The target is a corrinoid adenosyltransferase from Cloacibacillus. Its site is a mostly helical surface with an adjoining loop, where aromatic and aliphatic side chains lie among charged ones. The binder is a 76-residue minibinder. All structures and binding effects are computed, not measured.

Target sequence: MAKLVITTKGGDKGTTSLANGERVAKDDRRVELYGTVDECQAALGMARAFCDDEKTALDIYFIEDYLFGAMAYFAKCDYDEPDPAILENMSDRVKDALPDDTMAFVRPGDTKCGAALHLARTIARRAERAATPLFRDGEISEKSYRFLNRLSDVIYLLSLKVDADSKK

Starting binder sequence: MDSDVEYAIDLFADYLGRKAAEELRELYKSDPEELIEFFEDLVDDLEEGNYRSRRFAKHFREYLSIIEDALKKRRR

Backbone model:
Amino acid sequence: MAKLVITTKGGDKGTTSLANGERVAKDDRRVELYGTVDECQAALGMARAFCDDEKTALDIYFIEDYLFGAMAYFAKCDYDEPDPAILENMSDRVKDALPDDTMAFVRPGDTKCGAALHLARTIARRAERAATPLFRDGEISEKSYRFLNRLSDVIYLLSLKVDADSKK
Amino acid sequence: MDSDVEYAIDLFADYLGRKAAEELRELYKSDPEELIEFFEDLVDDLEEGNYRSRRFAKHFREYLSIIEDALKKRRR
């Protein structure tokens, strides 16, 4: 029985252009998504390395570890779908701990940890943009898409907390 | 209440839901050993689960140790 499609560079160049083109584009979009989440996780790791507060470091580490499972899920491994509720709960807690006079428009760079968190936030927003075509095509759920939106929110709140704590 | 204990309870509440935080704080005040038993049972159940559950268990064991250390200091 002969194969109709060959899709690897390790073999002959017998890929079909229509099936290969659509499959390659979807594969590239998933790789772009979880690759961007991986980059966000790395930026969070840098932030944690600079973090002087043990409690904030626990928060960052939890997010890093949770993102490992999220990346595995987006890569189609047999992992549970990431749940935005845990990030929403964390965001509510961190927001409640902020001083009442915390400014919403703070320039990044007051602290090394805060700067790295702000960078991680922008990478999380890029991951959300990478997810948009997958969500639009029904390849990822609304729940997963919401998770990526909440990821940038919680990272932003942590950056505000870190910078506020440094001014004490 | 020890601020480290309050923080650890808040970390459990991120998982359990924000409403649980006050109930868990009240349980710590009235019967801290029962709270520890509740969290130990939760961690044991999670350790029997899938990969994500076991990662939660790892984090929660660290949070539980914060509470246990504070309780040991109280009993001195």

Each mutant is made from and compared with the incumbent, the best design so far.

## Mutant 1

The binder changes from R to Q at position 55 and Y to I at position 63, both in helix 4. R55 forms a salt bridge with target D65, while Y63 grazes target F62. The pair seems to hurt predicted binding severely, and no reliable pose emerges. Losing the salt bridge may contribute, but neither mutation is tested alone.

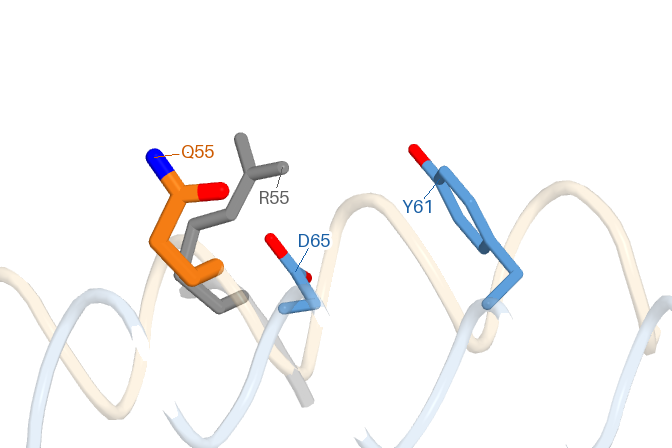
R55Q is shown with the old side chain in gray, the new in orange, and target Y61 and D65 in blue. These views use one predicted model apiece and draw its polar contacts as dashes; some don't hold up in repeat predictions, and the text doesn't count them.

## Mutant 2

R to M at position 52 replaces a helix 4 arginine that rests against target Y66 and D80 and hydrogen-bonds to the backbone of D80 and E81. The modelled binder is about as sticky as before, so the incumbent stays. Methionine contacts target Y66 and G69, and binder Y15 now meets target I86. Added packing may offset the lost hydrogen bonds.

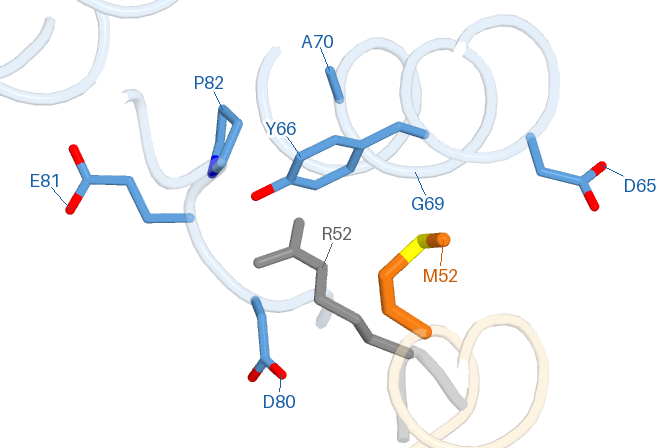
R52M is shown with target Y66, G69, D80 and E81.

## Mutant 3

D to E at position 14 lengthens a helix 1 side chain. D14 forms a salt bridge with target R93, contacts N89 and M90, makes a backbone hydrogen bond to N89, and lies near the like-charged D59. This form is predicted to perform far worse than the incumbent. It has no dependable placement despite keeping the charge, suggesting that length matters here.

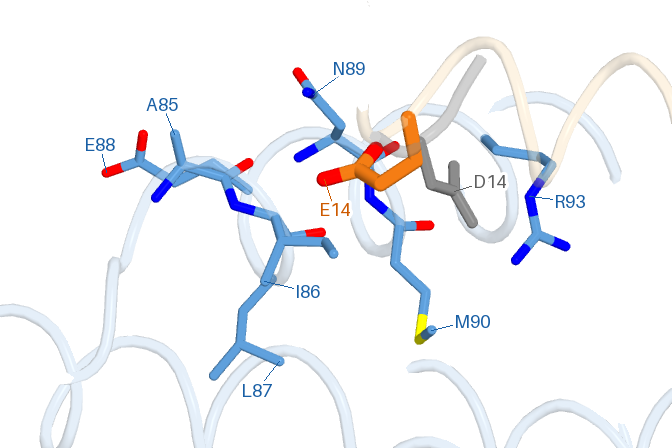
D14E is laid onto the earlier design's pose beside target N89, M90 and R93.

## Mutant 4

D to F at position 10 replaces a helix 1 aspartate lying against target R93. The computed affinity is badly compromised, and the binding geometry is uncertain. A small acid plausibly suits the neighboring arginine better than a bulky ring does.

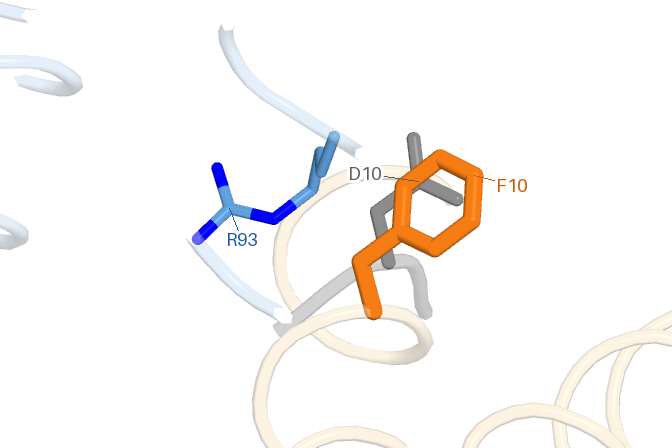
D10F is shown with target R93.

## Mutant 5

R to K at position 52 alters the residue contacting target Y66, D80 and E81. The predicted outcome is a loss of affinity, with no well-defined complex. Since methionine is tolerated, side-chain shape and packing may matter more here than positive charge.

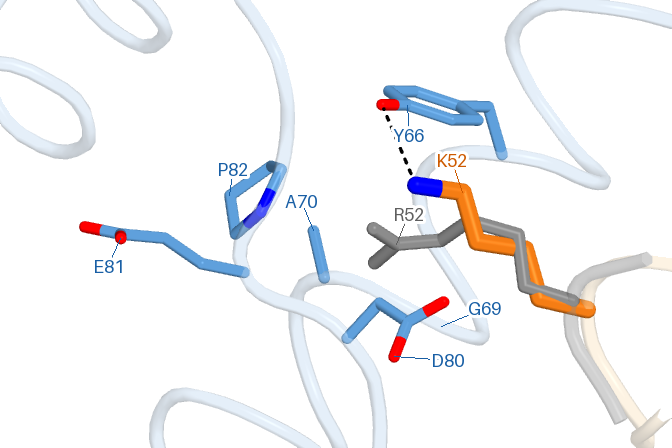
R52K is shown with target Y66, D80 and E81.

## Mutant 6

Y to E at position 7, in helix 1, accompanies K to I at position 58, in helix 4. Y7 lies against target K55 and hydrogen-bonds to its backbone and to D59, while binder K58 hydrogen-bonds to target Y61. The combination appears to hurt modelled binding and leaves the pose unresolved. Glutamate may repel target D59, although either mutation could be responsible.

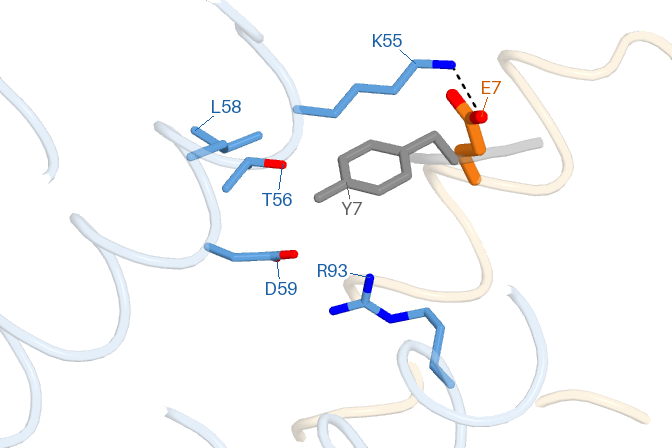
Y7E is shown with target K55, L58 and D59.

## Mutant 7

Helix 4 receives Y to W at position 51 and Y to S at position 63. Y51 sits against target F68 and Y79, and binder Y63 brushes target F62. Together, the mutations are expected to make the binder less sticky. Without a trustworthy pose, the contacts cannot explain why.

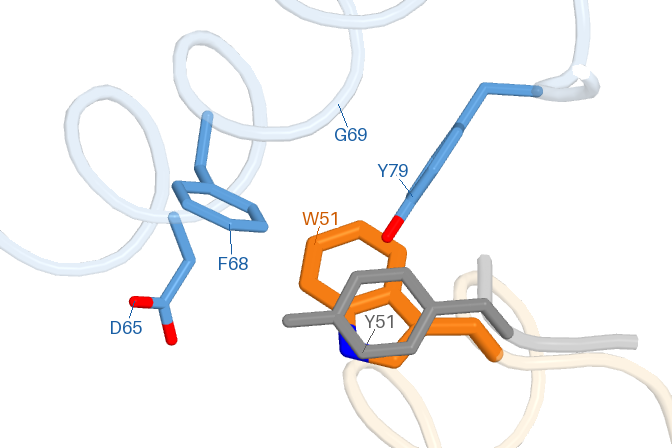
Y51W is shown with target F68 and Y79.

## Mutant 8

D to Q at position 14 replaces the aspartate paired with target R93. This form performs far worse than the incumbent in the prediction and cannot be placed reliably. Glutamine is longer and neutral, so it probably sacrifices both fit and the salt bridge.

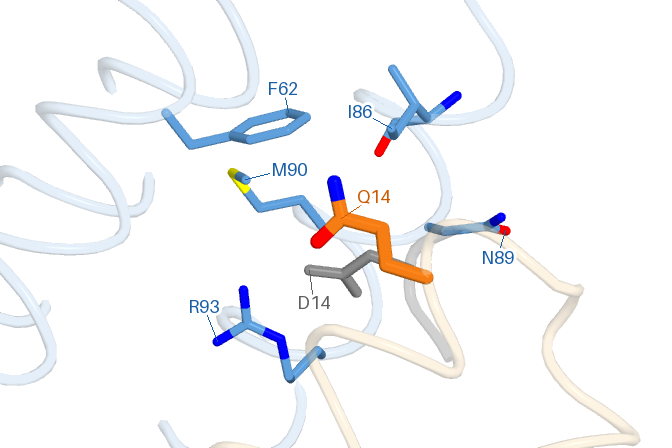
D14Q is laid onto the earlier design's pose beside target N89, M90 and R93.

## Mutant 9

H to F at position 59 accompanies E to D at position 62, both in helix 4. H59 contacts target Y61, F62 and D65, hydrogen-bonding to the last, while binder E62 skims target L58. Predicted affinity is improved, and both mutations enter the incumbent.

F59 loses the hydrogen bond but keeps the packing and adds target L58, whereas binder D62 makes no persistent contact. Binder D14 is no longer close to target D59, and binder R52 loses its hydrogen bond to target E81. Phenylalanine plausibly suits this largely hydrophobic patch, but its contribution is not isolated.

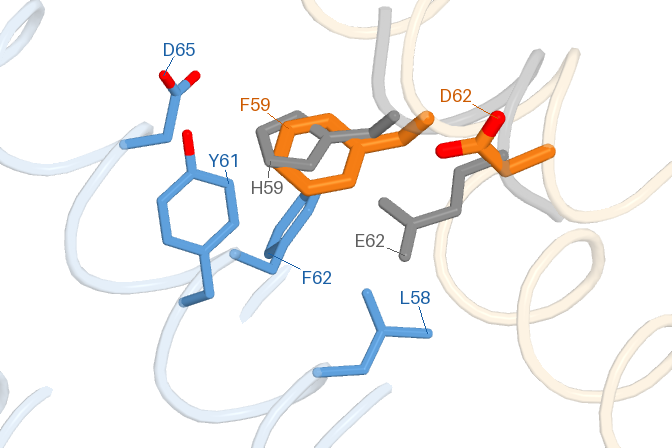
H59F and E62D are shown with target L58, Y61, F62 and D65.

## Mutant 10

F to V at position 59 removes the ring lying against target L58, Y61, F62 and D65. The prediction is a large loss of affinity, with no credible pose. Valine is probably too short to span the patch, and its branching is also less favorable in a helix.

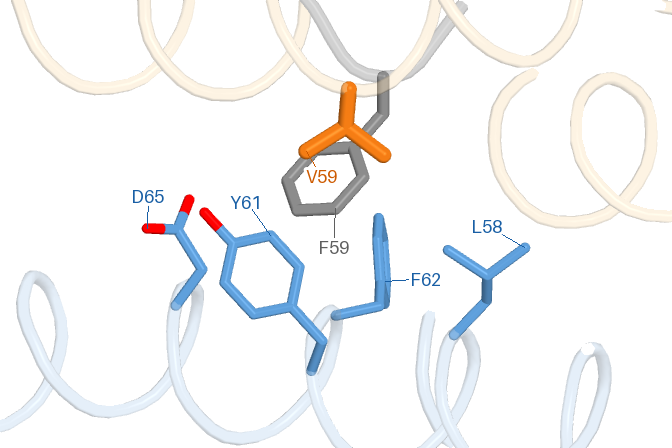
F59V is shown with target L58, Y61, F62 and D65.

## Mutant 11

Y to P at position 51 replaces a tyrosine that contacts target Y79 in this incumbent. The mutation seems to hurt computed binding. Proline still meets Y79, and binder R52 and R55 gain contacts with target Y79 and F68, respectively. These contacts do not explain the decline, which may reflect lost aromatic surface or a constrained backbone.

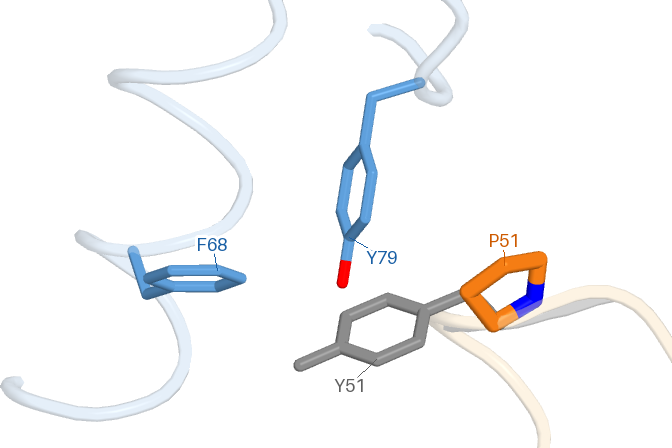
Y51P is shown with target F68 and Y79.

## Mutant 12

Y to W at position 7 enlarges the residue that rests on target K55 and hydrogen-bonds to its backbone and to D59. The mutation renders the modelled binder stickier and is carried forward. Tryptophan gives up those hydrogen bonds but lies against both target K55 and L58, suggesting that broader nonpolar contact is worth more here.

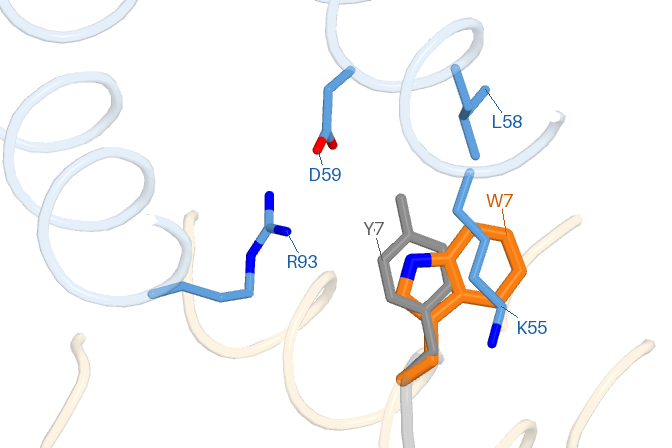
Y7W is shown with target K55, L58 and D59.

## Mutant 13

D to E at position 14 recurs in the updated incumbent, where D14 engages target N89, M90 and R93 and is again near D59. This form is predicted to perform far worse. Its pose is once more uncertain, suggesting that the intervening mutations have not relaxed the preference for a short side chain.

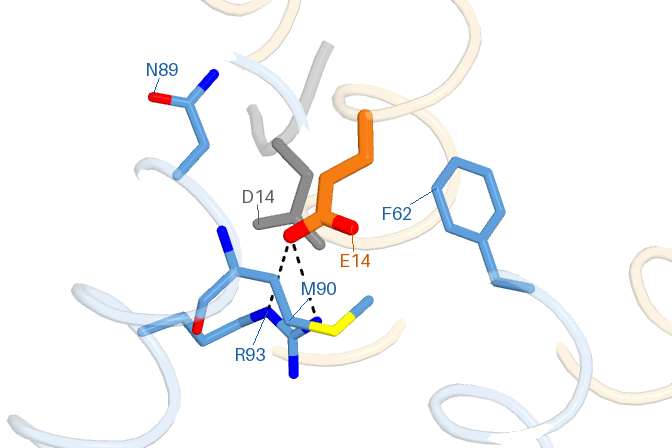
D14E is shown with target N89, M90 and R93.

## Mutant 14

W to L at position 7 accompanies R to L at position 18, in helix 2. W7 contacts target K55 and L58, while binder R18 contacts target N89 and D92 near the like-charged R93. Expected affinity is severely compromised, and no convincing complex results. The leucines may lack the necessary reach, but their effects cannot be separated.

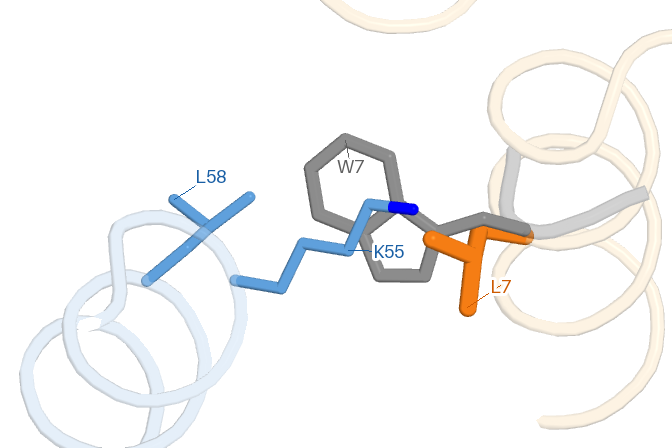
W7L is laid onto the earlier design's pose beside target K55 and L58.

## Mutant 15

D to M at position 14 puts a nonpolar chain in place of the acid engaging target N89, M90 and R93. A large loss of affinity is predicted, with no reliable placement. Together with the glutamate and glutamine results, this points to a need for aspartate's short reach, probably along with its charge.

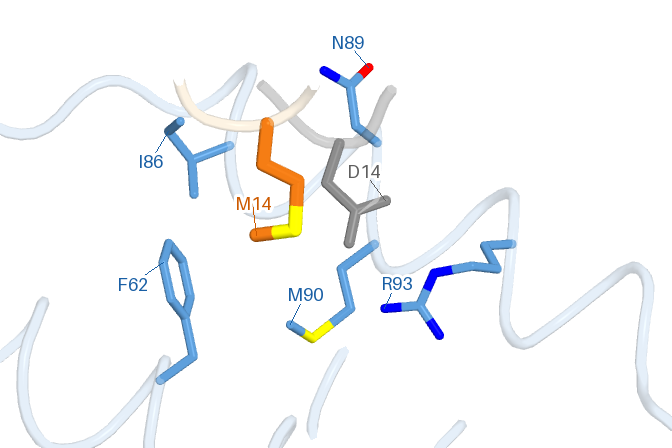
D14M is shown with target N89, M90 and R93.

## Mutant 16

N to S at position 50 shortens a loop residue that hydrogen-bonds to target D80. The mutation seems to help predicted binding and joins the incumbent. Serine keeps that bond, and binder R18 gains one to the backbone of target N89. The smaller side chain may let the binder settle more favorably.

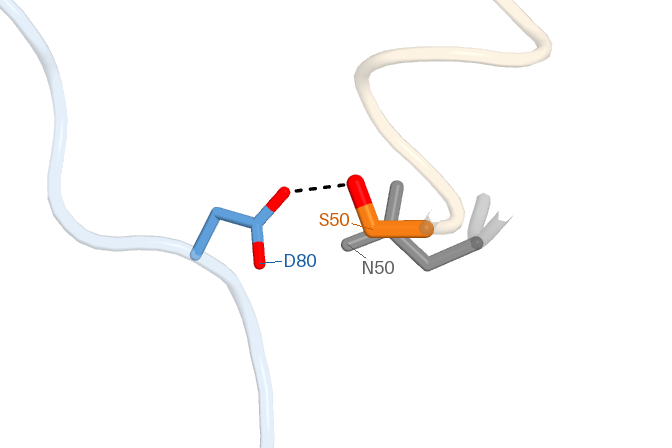
N50S is shown with target D80.

## Mutant 17

S to N at position 53 alters a helix 4 residue with no lasting target contact. The binder is computed to be stickier, and the mutation is retained. Asparagine only grazes target D80, so the contacts offer little explanation.

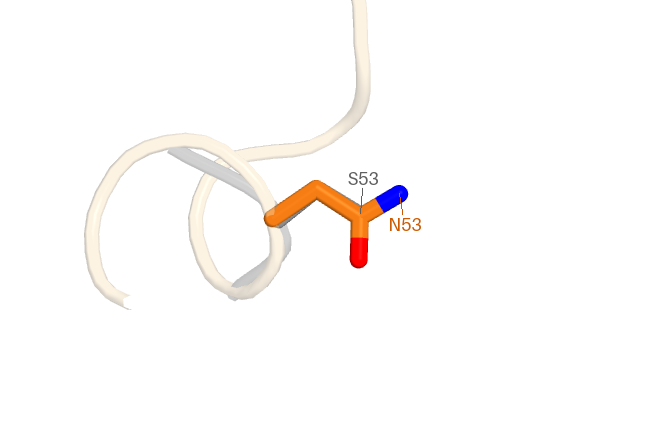
S53N is shown with no target residue close enough to draw.

## The resulting design

The best design carries Y7W, N50S, S53N, H59F and E62D. It is predicted to bind far better than the start, with a confidently modelled interface.

Final binder sequence: MDSDVEWAIDLFADYLGRKAAEELRELYKSDPEELIEFFEDLVDDLEEGSYRNRRFAKFFRDYLSIIEDALKKRRR

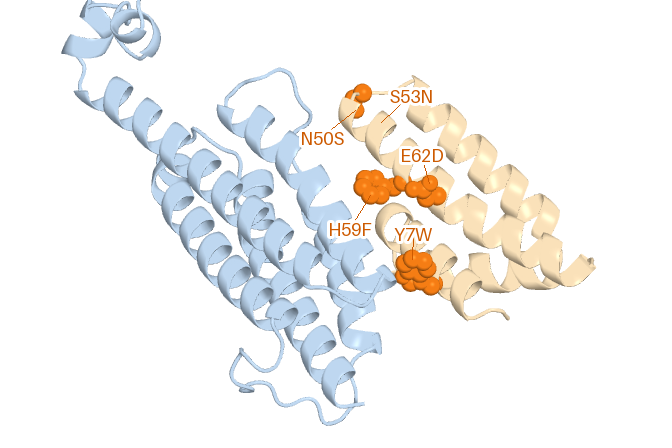
The final complex is shown with the target in pale blue, the binder in pale orange, and side chains that differ from the start as orange spheres.

The predictions favor an aromatic core in binder helix 4: F59 against target L58, Y61 and F62; F56 against target F62, Y66 and I86; and Y51 against target F68 and Y79. In helix 1, they favor tryptophan at position 7 over target K55 and L58, and aspartate at position 14 beside target R93. Near target D80, serine is preferred at binder position 50 and asparagine at 53, while 52 accepts arginine or methionine. Salt bridges from binder D4 to target K55 and binder R55 to target D65, with binder R18 against target N89, complete the interface, although these binder residues and F56 are never varied alone.

The predictions argue against glutamate, glutamine or methionine at binder position 14, phenylalanine at 10, proline at 51, lysine at 52 and valine at 59. Matching charge or hydrophobicity appears insufficient on this surface unless side-chain length and shape also fit.